# Nanobody mutations at an interface with CtrA

The target was CtrA, a two-component response regulator that controls the cell cycle in Alphaproteobacteria. The sequence used may represent just one domain. Its site comprised a strand near the N-terminus, neighbouring helices and several loops.

Target sequence: MDVDGKPVHLTGKEYQMLELLSLRKGTTLTKEMFLNHLYGGMDEPELKIIDVFICKLRKKLSEVTGGENYIETVWGRGYVLRDPAPAEQTDGPRLALRA

Starting nanobody (VHH, 125 residues): EVQLVESGGGLVQPGGSLRLSCAASGVTGDIVNMGWFRQAPGKGREFVATHLKLLRIRRTNYADSVKGRFTISRDNAGNSVYLQMNSLRAEDTAVYYCLFVLRDPEDRYTFYKYWGQGTQVTVSS

Co-folded model of the target and the binder:
């Protein structure tokens, strides 16, 4: 039984997405940009797979960062990696994270 | 094996100061996150402060409730993290836990989370 050092494992695709987000920190990346980065125009899946990968990456990144959400959805555009914004007022940590 | 040793908790009067320490031994990979969390009686564990170094992400962050009063720092070797707590208030009373997140030296896609056993901080008149 190894309770200490609980693993968090990223797939290769998830890691590549994190690398791209990190390299382009602050810049909104479209699903097409992610798909091109991951597949290079070869055997590309549907764009919606990027949403699935982001969902998984968010959860794993939260575990690695201790609960912070660094990946922001920019509705109608894509995803961006940003430092979490400071709460101004009336922000509870339990209720602050709604897409 | 990685071991975390926490110290510095105790009883202090409101307005006082404490410094928490957490030292990691047996570290064989990169430490990508060092942080502090706390749990008051009857509440869930809440974020206090973090020092993150992951890829191009560099961030020192604090919960709003402690900003300006608490300071997270690390030593130059990078295996110890500290939490300087000033202007302590009764609501800071909690068990404080350190968190280290290490990257596996043999598998860059794998990270391991390690939690300390906790140290009690009590702020009471």
């Amino acid at each position: 039984m190894d309770v200490d050092g609980k693993p968090v494992h990223l797939t290769g695709k998830e890691y590549q997405m994190l690398e791209l987000l990190s390299l382009r920190k602050g810049t909104t990346l479209t699903k097409e940009m992610f798909l091109n980065h991951l597949y290079g125009g070869m055997d590309e899946p549907e764009l919606k797979i990027i949403d699935v990968f982001i969902c998984k990456l968010r959860k794993k990144l939260s575990e690695v960062t201790g609960g912070e959400n660094y990946i922001e959805t920019v509705w109608g555009r894509g995803y961006v990696l940003r430092d979490p914004a400071p709460a101004e007022q009336t922000d509870g940590p339990r209720l602050a994270l709604r897409a | 094996e990685v071991q975390l040793v926490e110290s510095g908790g105790g009883l202090v009067q409101p307005g006082g100061s404490l410094r928490l320490s957490c030292a990691a031994s047996g570290v064989t990979g990169d430490i990508v996150n060092m942080g502090w969390f706390r749990q008051a009686p009857g509440k869930g564990r809440e974020f206090v402060a973090t020092h993150l170094k992951l890829l191009r992400i560099r961030r020192t962050n604090y919960a709003d409730s402690v900003k300006g009063r608490f300071t997270i720092s690390r030593d130059n070797a990078g295996n110890s993290v500290y939490l300087q707590m000033n202007s302590l208030r009764a609501e800071d009373t909690a068990v404080y836990y350190c968190l280290f997140v290490l990257r596996d030296p043999e598998d860059r896609y794998t990270f391991y989370k390690y939690w300390g056993q906790g140290t009690q901080v009590t702020v009471s008149s």

Residues are numbered sequentially along each chain, without an antibody numbering scheme. All structures and outcomes here were computed, and none was measured in a lab. Each variant was made from, and compared with, the best design so far, called the working design. Mutations were always in the binder, and the contact partners named belong to the target.

## 1. Asn33→Leu, Arg103→Gln, Arg108→Lys

Against the starting design, Asn33→Leu, Arg103→Gln and Arg108→Lys were predicted to leave binding about unchanged. In CDR1, Leu33 still rested on target Thr65 but lacked asparagine's hydrogen bonds to the Val64 and Thr65 backbone. In CDR3, Gln103 gave up a hydrogen bond to target Tyr15, while Lys108 lay closer against that ring. Gains and losses may have cancelled, and the starting design stayed.

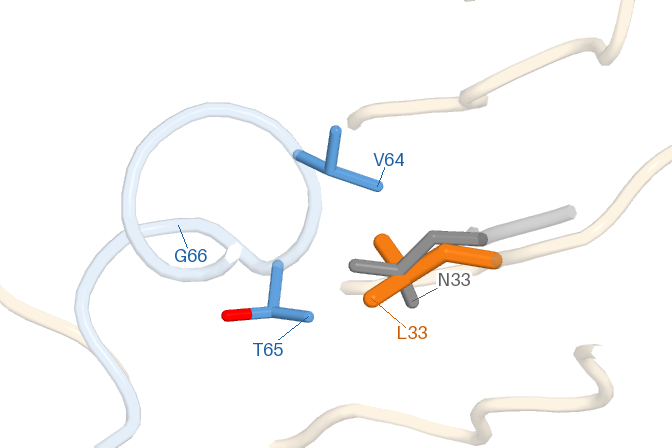
Asn33→Leu beside target Val64, Thr65 and Gly66, with the old side chain gray, the new one orange and target residues blue. Here and below, any dashes link polar atoms that lie close in one sampled model; some don't hold up in repeat predictions, and the text doesn't count them.

## 2. Arg59→His, Lys113→Ile

With Arg59→His and Lys113→Ile, predicted engagement with the target intensified. In CDR2, His59 kept arginine's packing on target Tyr70, Asp83 and Pro84 and hydrogen-bonded to Asp83, though the salt bridges to Glu68 and Asp83 went. In CDR3, Ile113 traded a salt bridge with target Glu63 for nonpolar contact with Val8, retaining the backbone bond to Lys6. Close fit may have mattered more than charge pairing. Both mutations entered the working design.

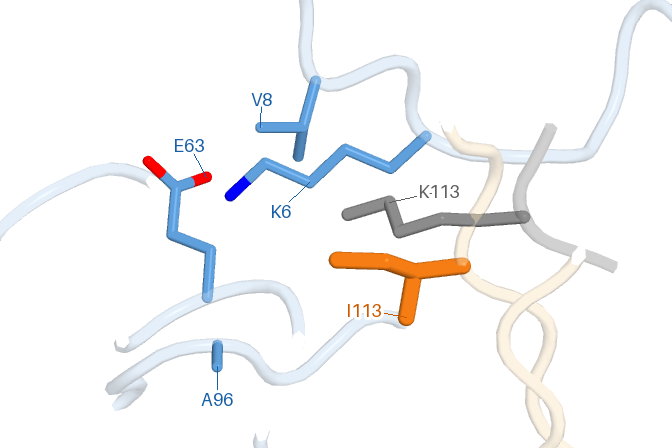
Lys113→Ile with target Lys6, Val8 and Glu63.

## 3. Glu106→Asp

Following Glu106→Asp, the modelled complex was about equally stable. Neither acid made lasting contact with the target from this CDR3 position, so shortening the side chain probably mattered little. Glu106 stayed.

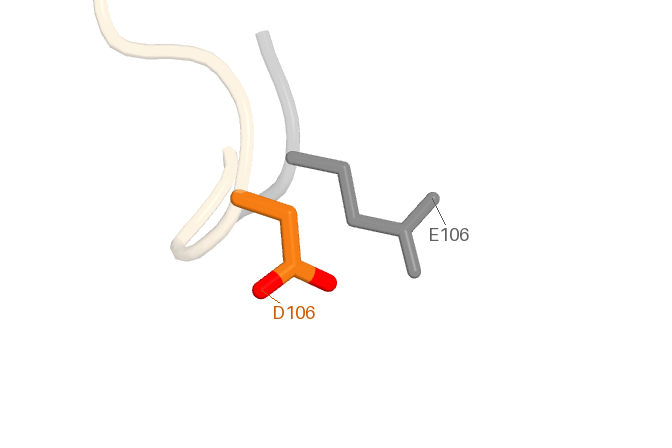
Glu106→Asp, with no target residue near enough to draw.

## 4. Asn33→Leu, Val101→Thr, Arg108→Lys

Once the binder acquired Asn33→Leu, Val101→Thr and Arg108→Lys, the complex was predicted to be more stable. Leu33 exchanged a hydrogen bond to the target's Val64 backbone for packing on Thr65. In CDR3, Thr101 kept valine's contact with Val64 and added a hydrogen bond to its backbone. Lys108 lay on target Tyr15, as arginine had in the working design.

Threonine resembles valine in shape but carries a hydroxyl, so it may have taken over the polar role that Asn33 vacated. No mutation was isolated, and all three were carried forward.

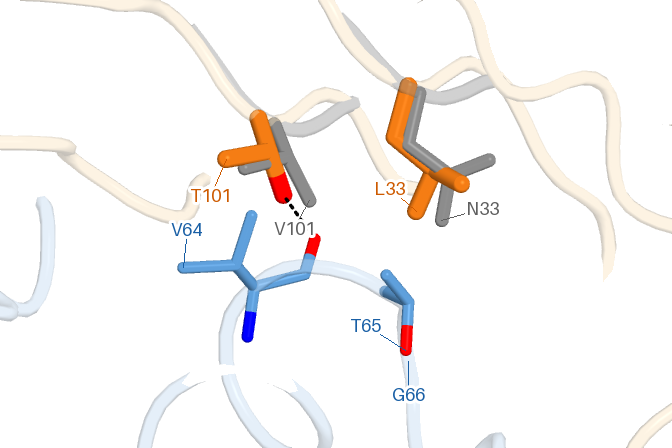
Asn33→Leu and Val101→Thr near target Val64, Thr65 and Gly66.

## 5. Ile57→Arg, His59→Tyr, Tyr109→Asn

Carrying Ile57→Arg, His59→Tyr and Tyr109→Asn, the binder was predicted to bind far worse than the working design. No reliable pose emerged. Ile57 had covered target Tyr70 and Leu81, His59 had bonded to Asp83, and Tyr109 had lain against Gly12 and Tyr15. A charge on a nonpolar patch, a larger ring at 59 or the lost ring at 109 could each have been responsible. The variant was dropped.

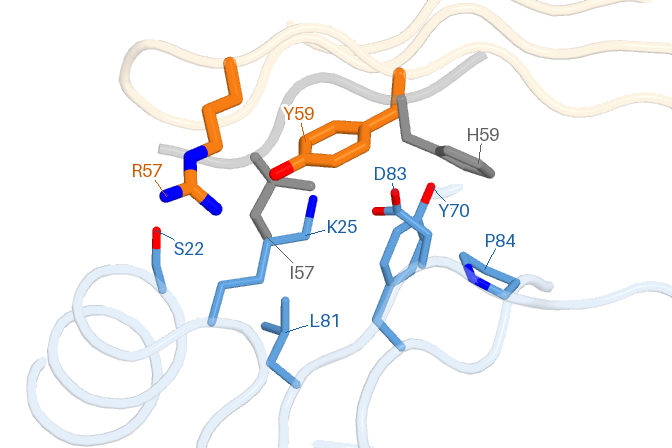
His59→Tyr and Ile57→Arg laid onto the earlier pose, near target Tyr70, Leu81, Asp83 and Pro84.

## 6. Tyr112→Leu

Relative to the working design, Tyr112→Leu left predicted binding essentially the same. Leucine sat against target Pro7 just as tyrosine had, and binder Thr110 gained packing on target His9. An aromatic ring seemed unnecessary at this CDR3 position, but with no clear benefit from the swap, Tyr112 remained.

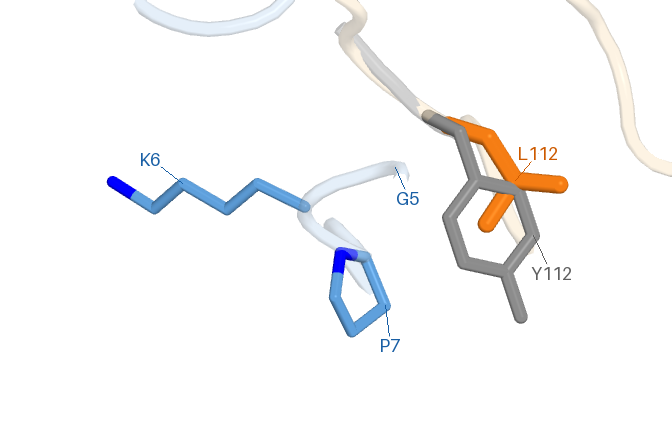
Tyr112→Leu beside target Gly5, Lys6 and Pro7.

## 7. Leu55→Ile, Ile57→Phe, Tyr109→Leu

With Leu55→Ile, Ile57→Phe and Tyr109→Leu, modelled engagement faded sharply. Ile55 touched target Tyr15 instead of Ser22, and Phe57 left Tyr70 for Ser22 and Lys25. Leu109 kept the backbone bond to target Leu10 but no longer covered Gly12. Binder Arg56 also lost its backbone bond to target Ser22, and binder Leu52 came off Thr65. All three replacements were hydrophobic, which suggested that shape mattered as well. None was kept.

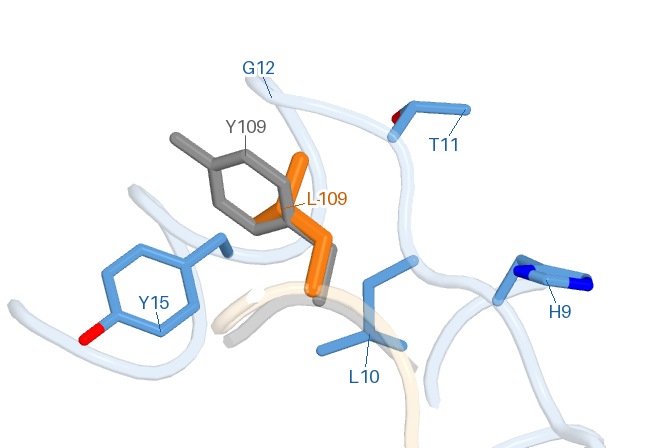
Tyr109→Leu with target Leu10, Gly12 and Tyr15.

## 8. Leu33→Asn, His59→Arg

Following Leu33→Asn and His59→Arg, both returns to starting residues, the predicted complex was less stable. Asn33 regained its bond to the target's Val64 backbone. Arg59 bonded to the backbone of target Arg82 but lost histidine's hold on Asp83, and binder Ile57 slipped off target Tyr70. The longer side chain may have disturbed CDR2's fit, although either reversal could have contributed. The working design stood.

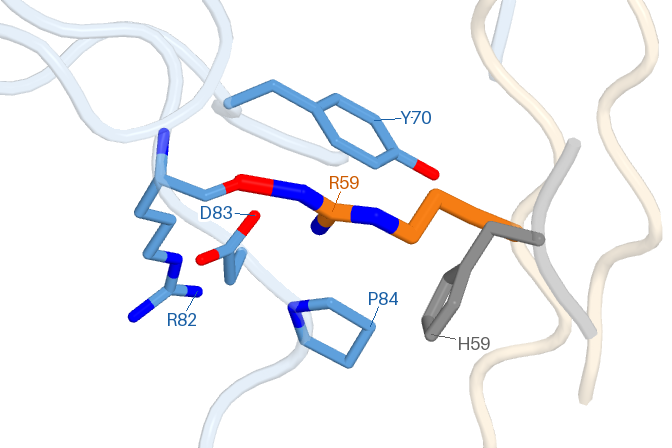
His59→Arg among target Tyr70, Arg82, Asp83 and Pro84.

## 9. Leu33→Ala, His59→Arg

With Leu33→Ala and His59→Arg in place, the complex was again expected to be less stable than the working design's. Ala33 only grazed target Val64 and left Thr65, while Arg59 kept Tyr70 and Pro84 but missed Asp83. The binder shifted, losing the contact of its Ile57 with target Tyr70 and the bond from its framework Asn61 to target Glu68. New contacts with target Leu18 and Met1 apparently did not compensate, and the pair was discarded.

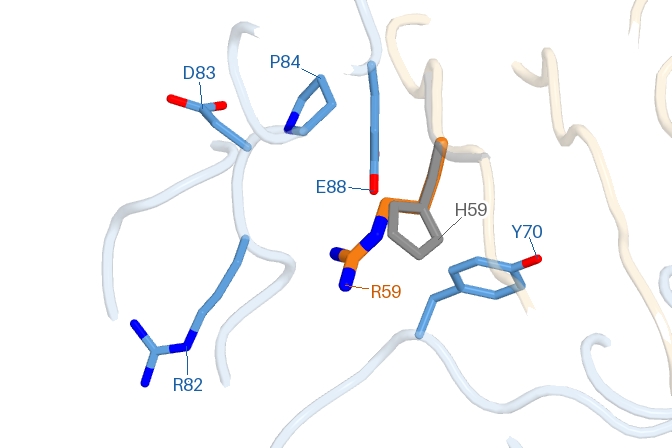
His59→Arg near target Tyr70, Asp83 and Pro84, with the old binder laid onto the new pose.

## 10. Tyr112→Ser, Ile113→Trp

Carrying Tyr112→Ser and Ile113→Trp, the binder was modelled as binding much more weakly. Ser112 hardly reached target Pro7. Trp113 still touched Val8 but lay toward Asp4 and Gly5, losing Glu63 and the backbone bond to Lys6. Binder Thr101 also let go of target Val64, and His59 lost its bond to Asp83. Too little bulk at 112, too much at 113, or both may have unseated CDR3. Neither mutation was retained.

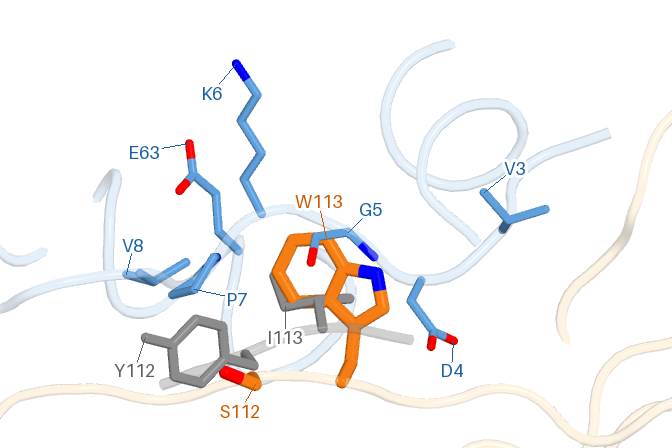
Ile113→Trp and Tyr112→Ser along target Asp4 to Val8, with Glu63 nearby.

## 11. Thr50→Pro, Lys108→Arg, Tyr114→Thr

Against the working design, Thr50→Pro, Lys108→Arg and Tyr114→Thr were predicted to give a far poorer binder. Its placement was too uncertain to read contacts from. Thr50 had only brushed target Thr65 and Glu68, but proline could have distorted the backbone at the base of CDR2. Threonine also removed the ring that had rested on target Gly5. Arg108 was a less likely culprit, having been tolerated earlier. The variant was set aside.

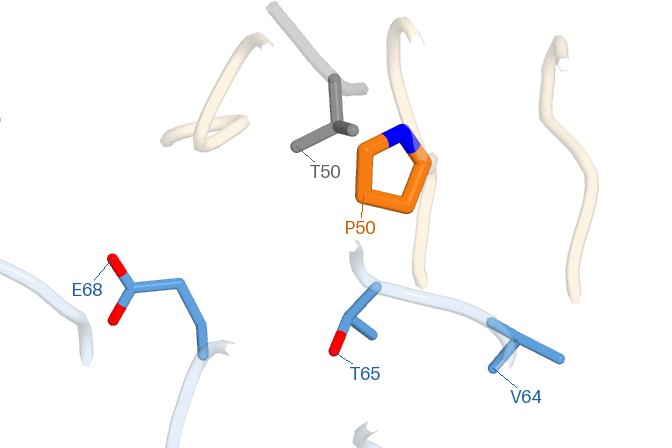
Thr50→Pro near target Val64, Thr65 and Glu68.

## 12. Leu33→Gly, His59→Arg

With Leu33→Gly and His59→Arg, predicted engagement fell steeply. Gly33 made no persistent contact, Arg59 missed target Asp83, and the binder shifted, losing the same Tyr70 and Glu68 contacts as in variant 9. Variants 8 and 9 differed from this one only at position 33, which tied the extra loss to glycine. Having no side chain, it probably left target Thr65 uncovered and CDR1 more flexible. The working design was unchanged.

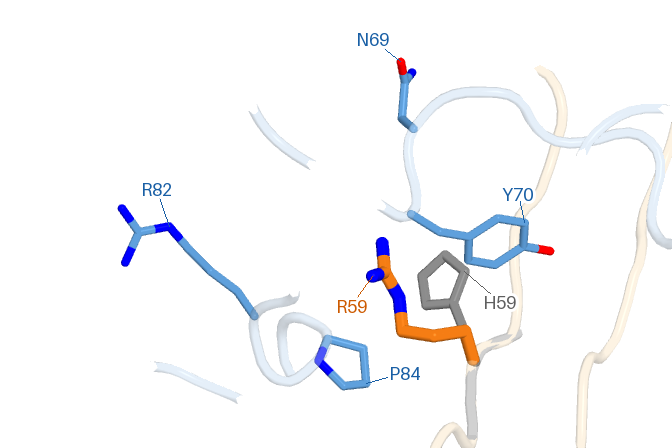
His59→Arg near target Tyr70, Arg82 and Pro84, with the old binder laid onto the new pose.

## 13. Leu33→Val, Thr101→Asp, Lys108→Tyr

Following Leu33→Val, Thr101→Asp and Lys108→Tyr, the computed complex was far less stable. The binder found no dependable position. Valine shortened the side chain facing target Thr65, and tyrosine put a ring where lysine had met Tyr15. Asp101 was a plausible cause, since a carboxylate beside target Val64 would be costly to bury and could not donate a hydrogen bond as threonine can. None was carried forward.

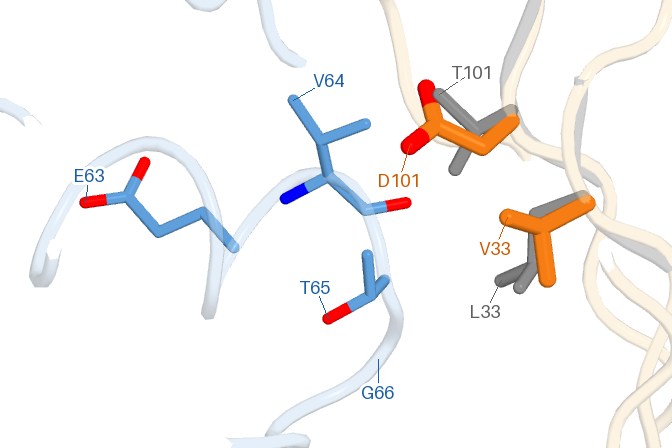
Thr101→Asp and Leu33→Val laid onto the earlier pose, beside target Glu63 to Gly66.

## 14. Leu55→Tyr, Leu99→Phe, Ile113→His

After the binder took on Leu55→Tyr, Leu99→Phe and Ile113→His, predicted stability dropped greatly. No convincing arrangement of the complex was found. Leu55 had fitted against target Leu18, Glu19 and Ser22, Leu99 had skimmed Gly66, and Ile113 had met Val8 and Glu63. Rigid rings may have crowded spots that suited aliphatic side chains, though the individual effects were unknown. The working design stayed.

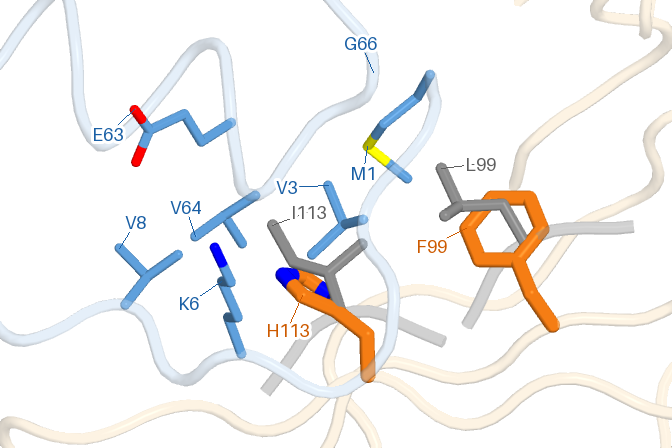
Ile113→His and Leu99→Phe near target Lys6, Val8, Glu63 and Gly66.

## 15. Asp107→Asn, Lys108→Arg, Ile113→Asn

Carrying Asp107→Asn, Lys108→Arg and Ile113→Asn, the binder was expected to bind much worse. Asn107 lost a marginal contact with target His9, while Arg108 added a salt bridge to Glu19. Asn113 bonded to the target's Gly5 backbone but abandoned Lys6, Val8 and Glu63. The pose moved, and binder His59 lost its bond to target Asp83. The new polar contacts seemingly could not replace the lost packing, and the variant was dropped.

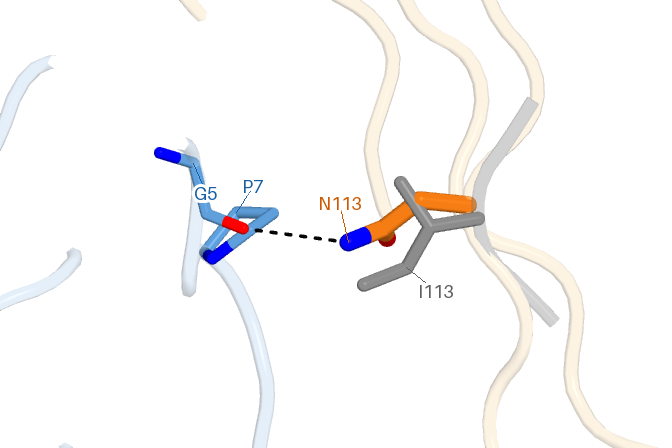
Ile113→Asn near target Gly5 and Pro7, with the old binder laid onto the new pose.

## 16. Ile113→Pro

Compared with the working design, Ile113→Pro was predicted to make a poorer binder. Proline still touched target Val8 but lost Glu63 and the backbone bond to Lys6. It has no amide hydrogen and restricts the backbone, which probably interrupted CDR3's pairing with the target strand. Ile113 was kept.

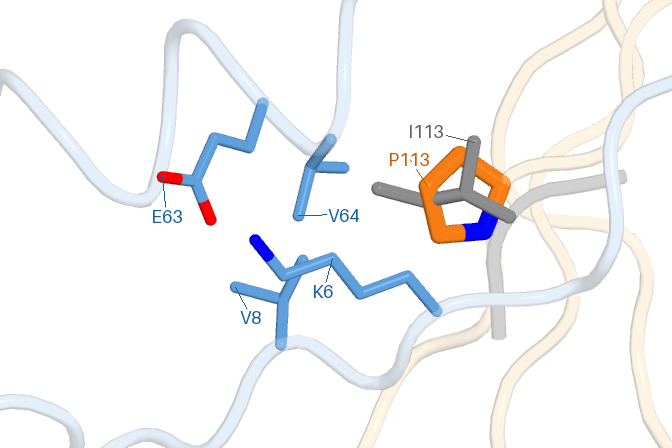
Ile113→Pro with target Lys6, Val8, Glu63 and Val64.

## 17. Arg103→Gln

With Arg103→Gln, modelled engagement with the target strengthened. Both side chains only skimmed target Tyr15, so the contacts did not explain the gain. In variant 1 this mutation had cost a hydrogen bond to Tyr15, but the working design no longer had that bond to lose. Gln103 was carried forward.

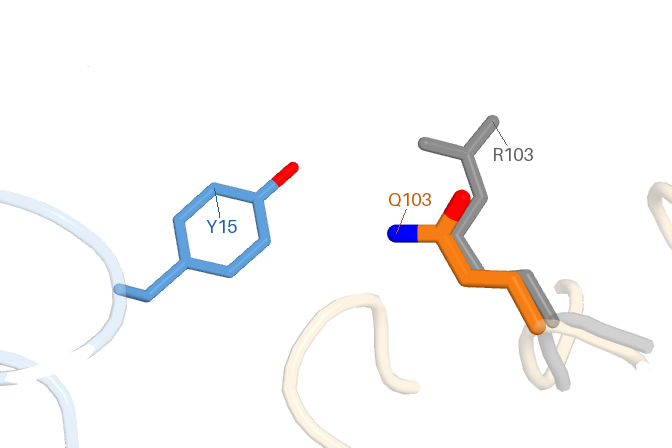
Arg103→Gln beside target Tyr15.

## 18. Glu106→Asp

Following Glu106→Asp in the updated working design, predicted stability was about the same. As in variant 3, neither side chain held onto the target and the charge was preserved. Glu106 again stayed.

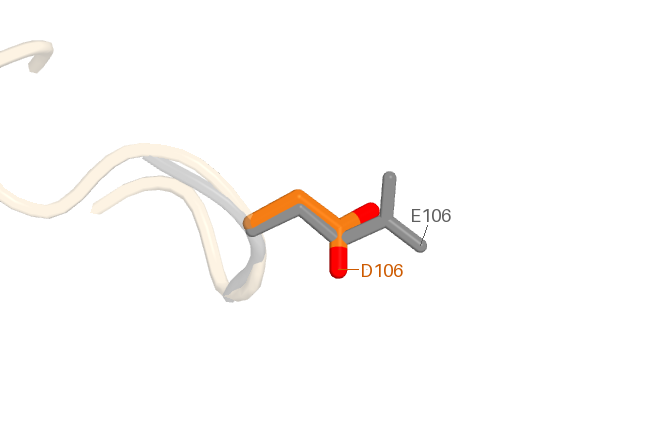
Glu106→Asp, with no target residue close enough to show.

## 19. Leu33→Glu

Once the binder acquired Leu33→Glu, the complex was predicted to be far less stable. Glutamate still lay on target Thr65, but binder His59 lost its bond to target Asp83 and binder Ile113 left target Val8. A negative charge was probably unwelcome beside a stretch flanked by target Glu63 and Glu68. Leu33 was retained.

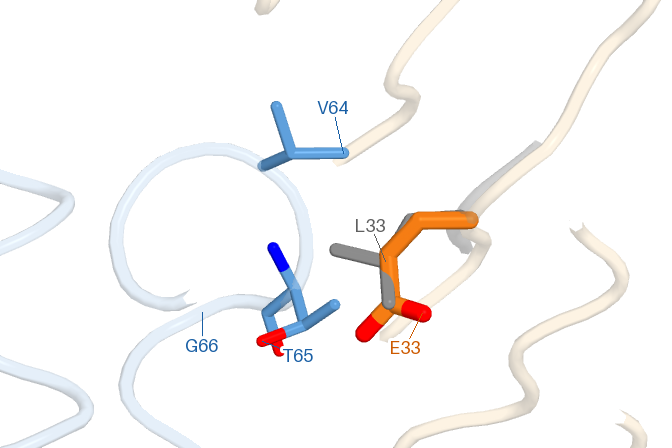
Leu33→Glu beside target Val64, Thr65 and Gly66.

## The resulting design

The best design overall was variant 17, with a confidently modelled interface and far better predicted binding than the start. It carried Asn33→Leu, Arg59→His, Val101→Thr, Arg103→Gln, Arg108→Lys and Lys113→Ile.

Final sequence: EVQLVESGGGLVQPGGSLRLSCAASGVTGDIVLMGWFRQAPGKGREFVATHLKLLRIRHTNYADSVKGRFTISRDNAGNSVYLQMNSLRAEDTAVYYCLFTLQDPEDKYTFYIYWGQGTQVTVSS

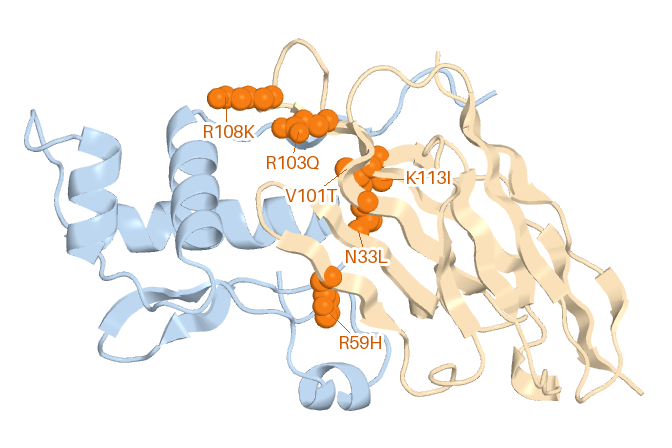
The whole final complex, with the target pale blue, the binder pale orange and side chains that differ from the start as orange spheres.

## What the target wants from a binder

The predictions favored a CDR3 running along the target strand, with binder Tyr109, Phe111 and Ile113 making backbone bonds to target Leu10, Val8 and Lys6. Position 113 did best with isoleucine against target Val8, while 112 accepted tyrosine or leucine over Pro7. At target Tyr15, the favored design had Tyr109 and Lys108 in contact and Gln103 at the margin.

Around target Val64 and Thr65, the preferred pairing was leucine at binder 33 and a small hydrogen-bonding threonine at 101. In CDR2, the favored design used aliphatic Leu55 against the target's Leu18 to Ser22 helix, Ile57 on Tyr70 and Leu81, and compact His59 bonded to Asp83.

The clearest things to avoid were glutamate or glycine at 33 and proline at 113. Larger rings at 55, 57 or 113 and aspartate at 101 also accompanied large predicted losses, though only alongside other mutations. Overall, the predictions favored close fit and intact backbone pairing over additional salt bridges.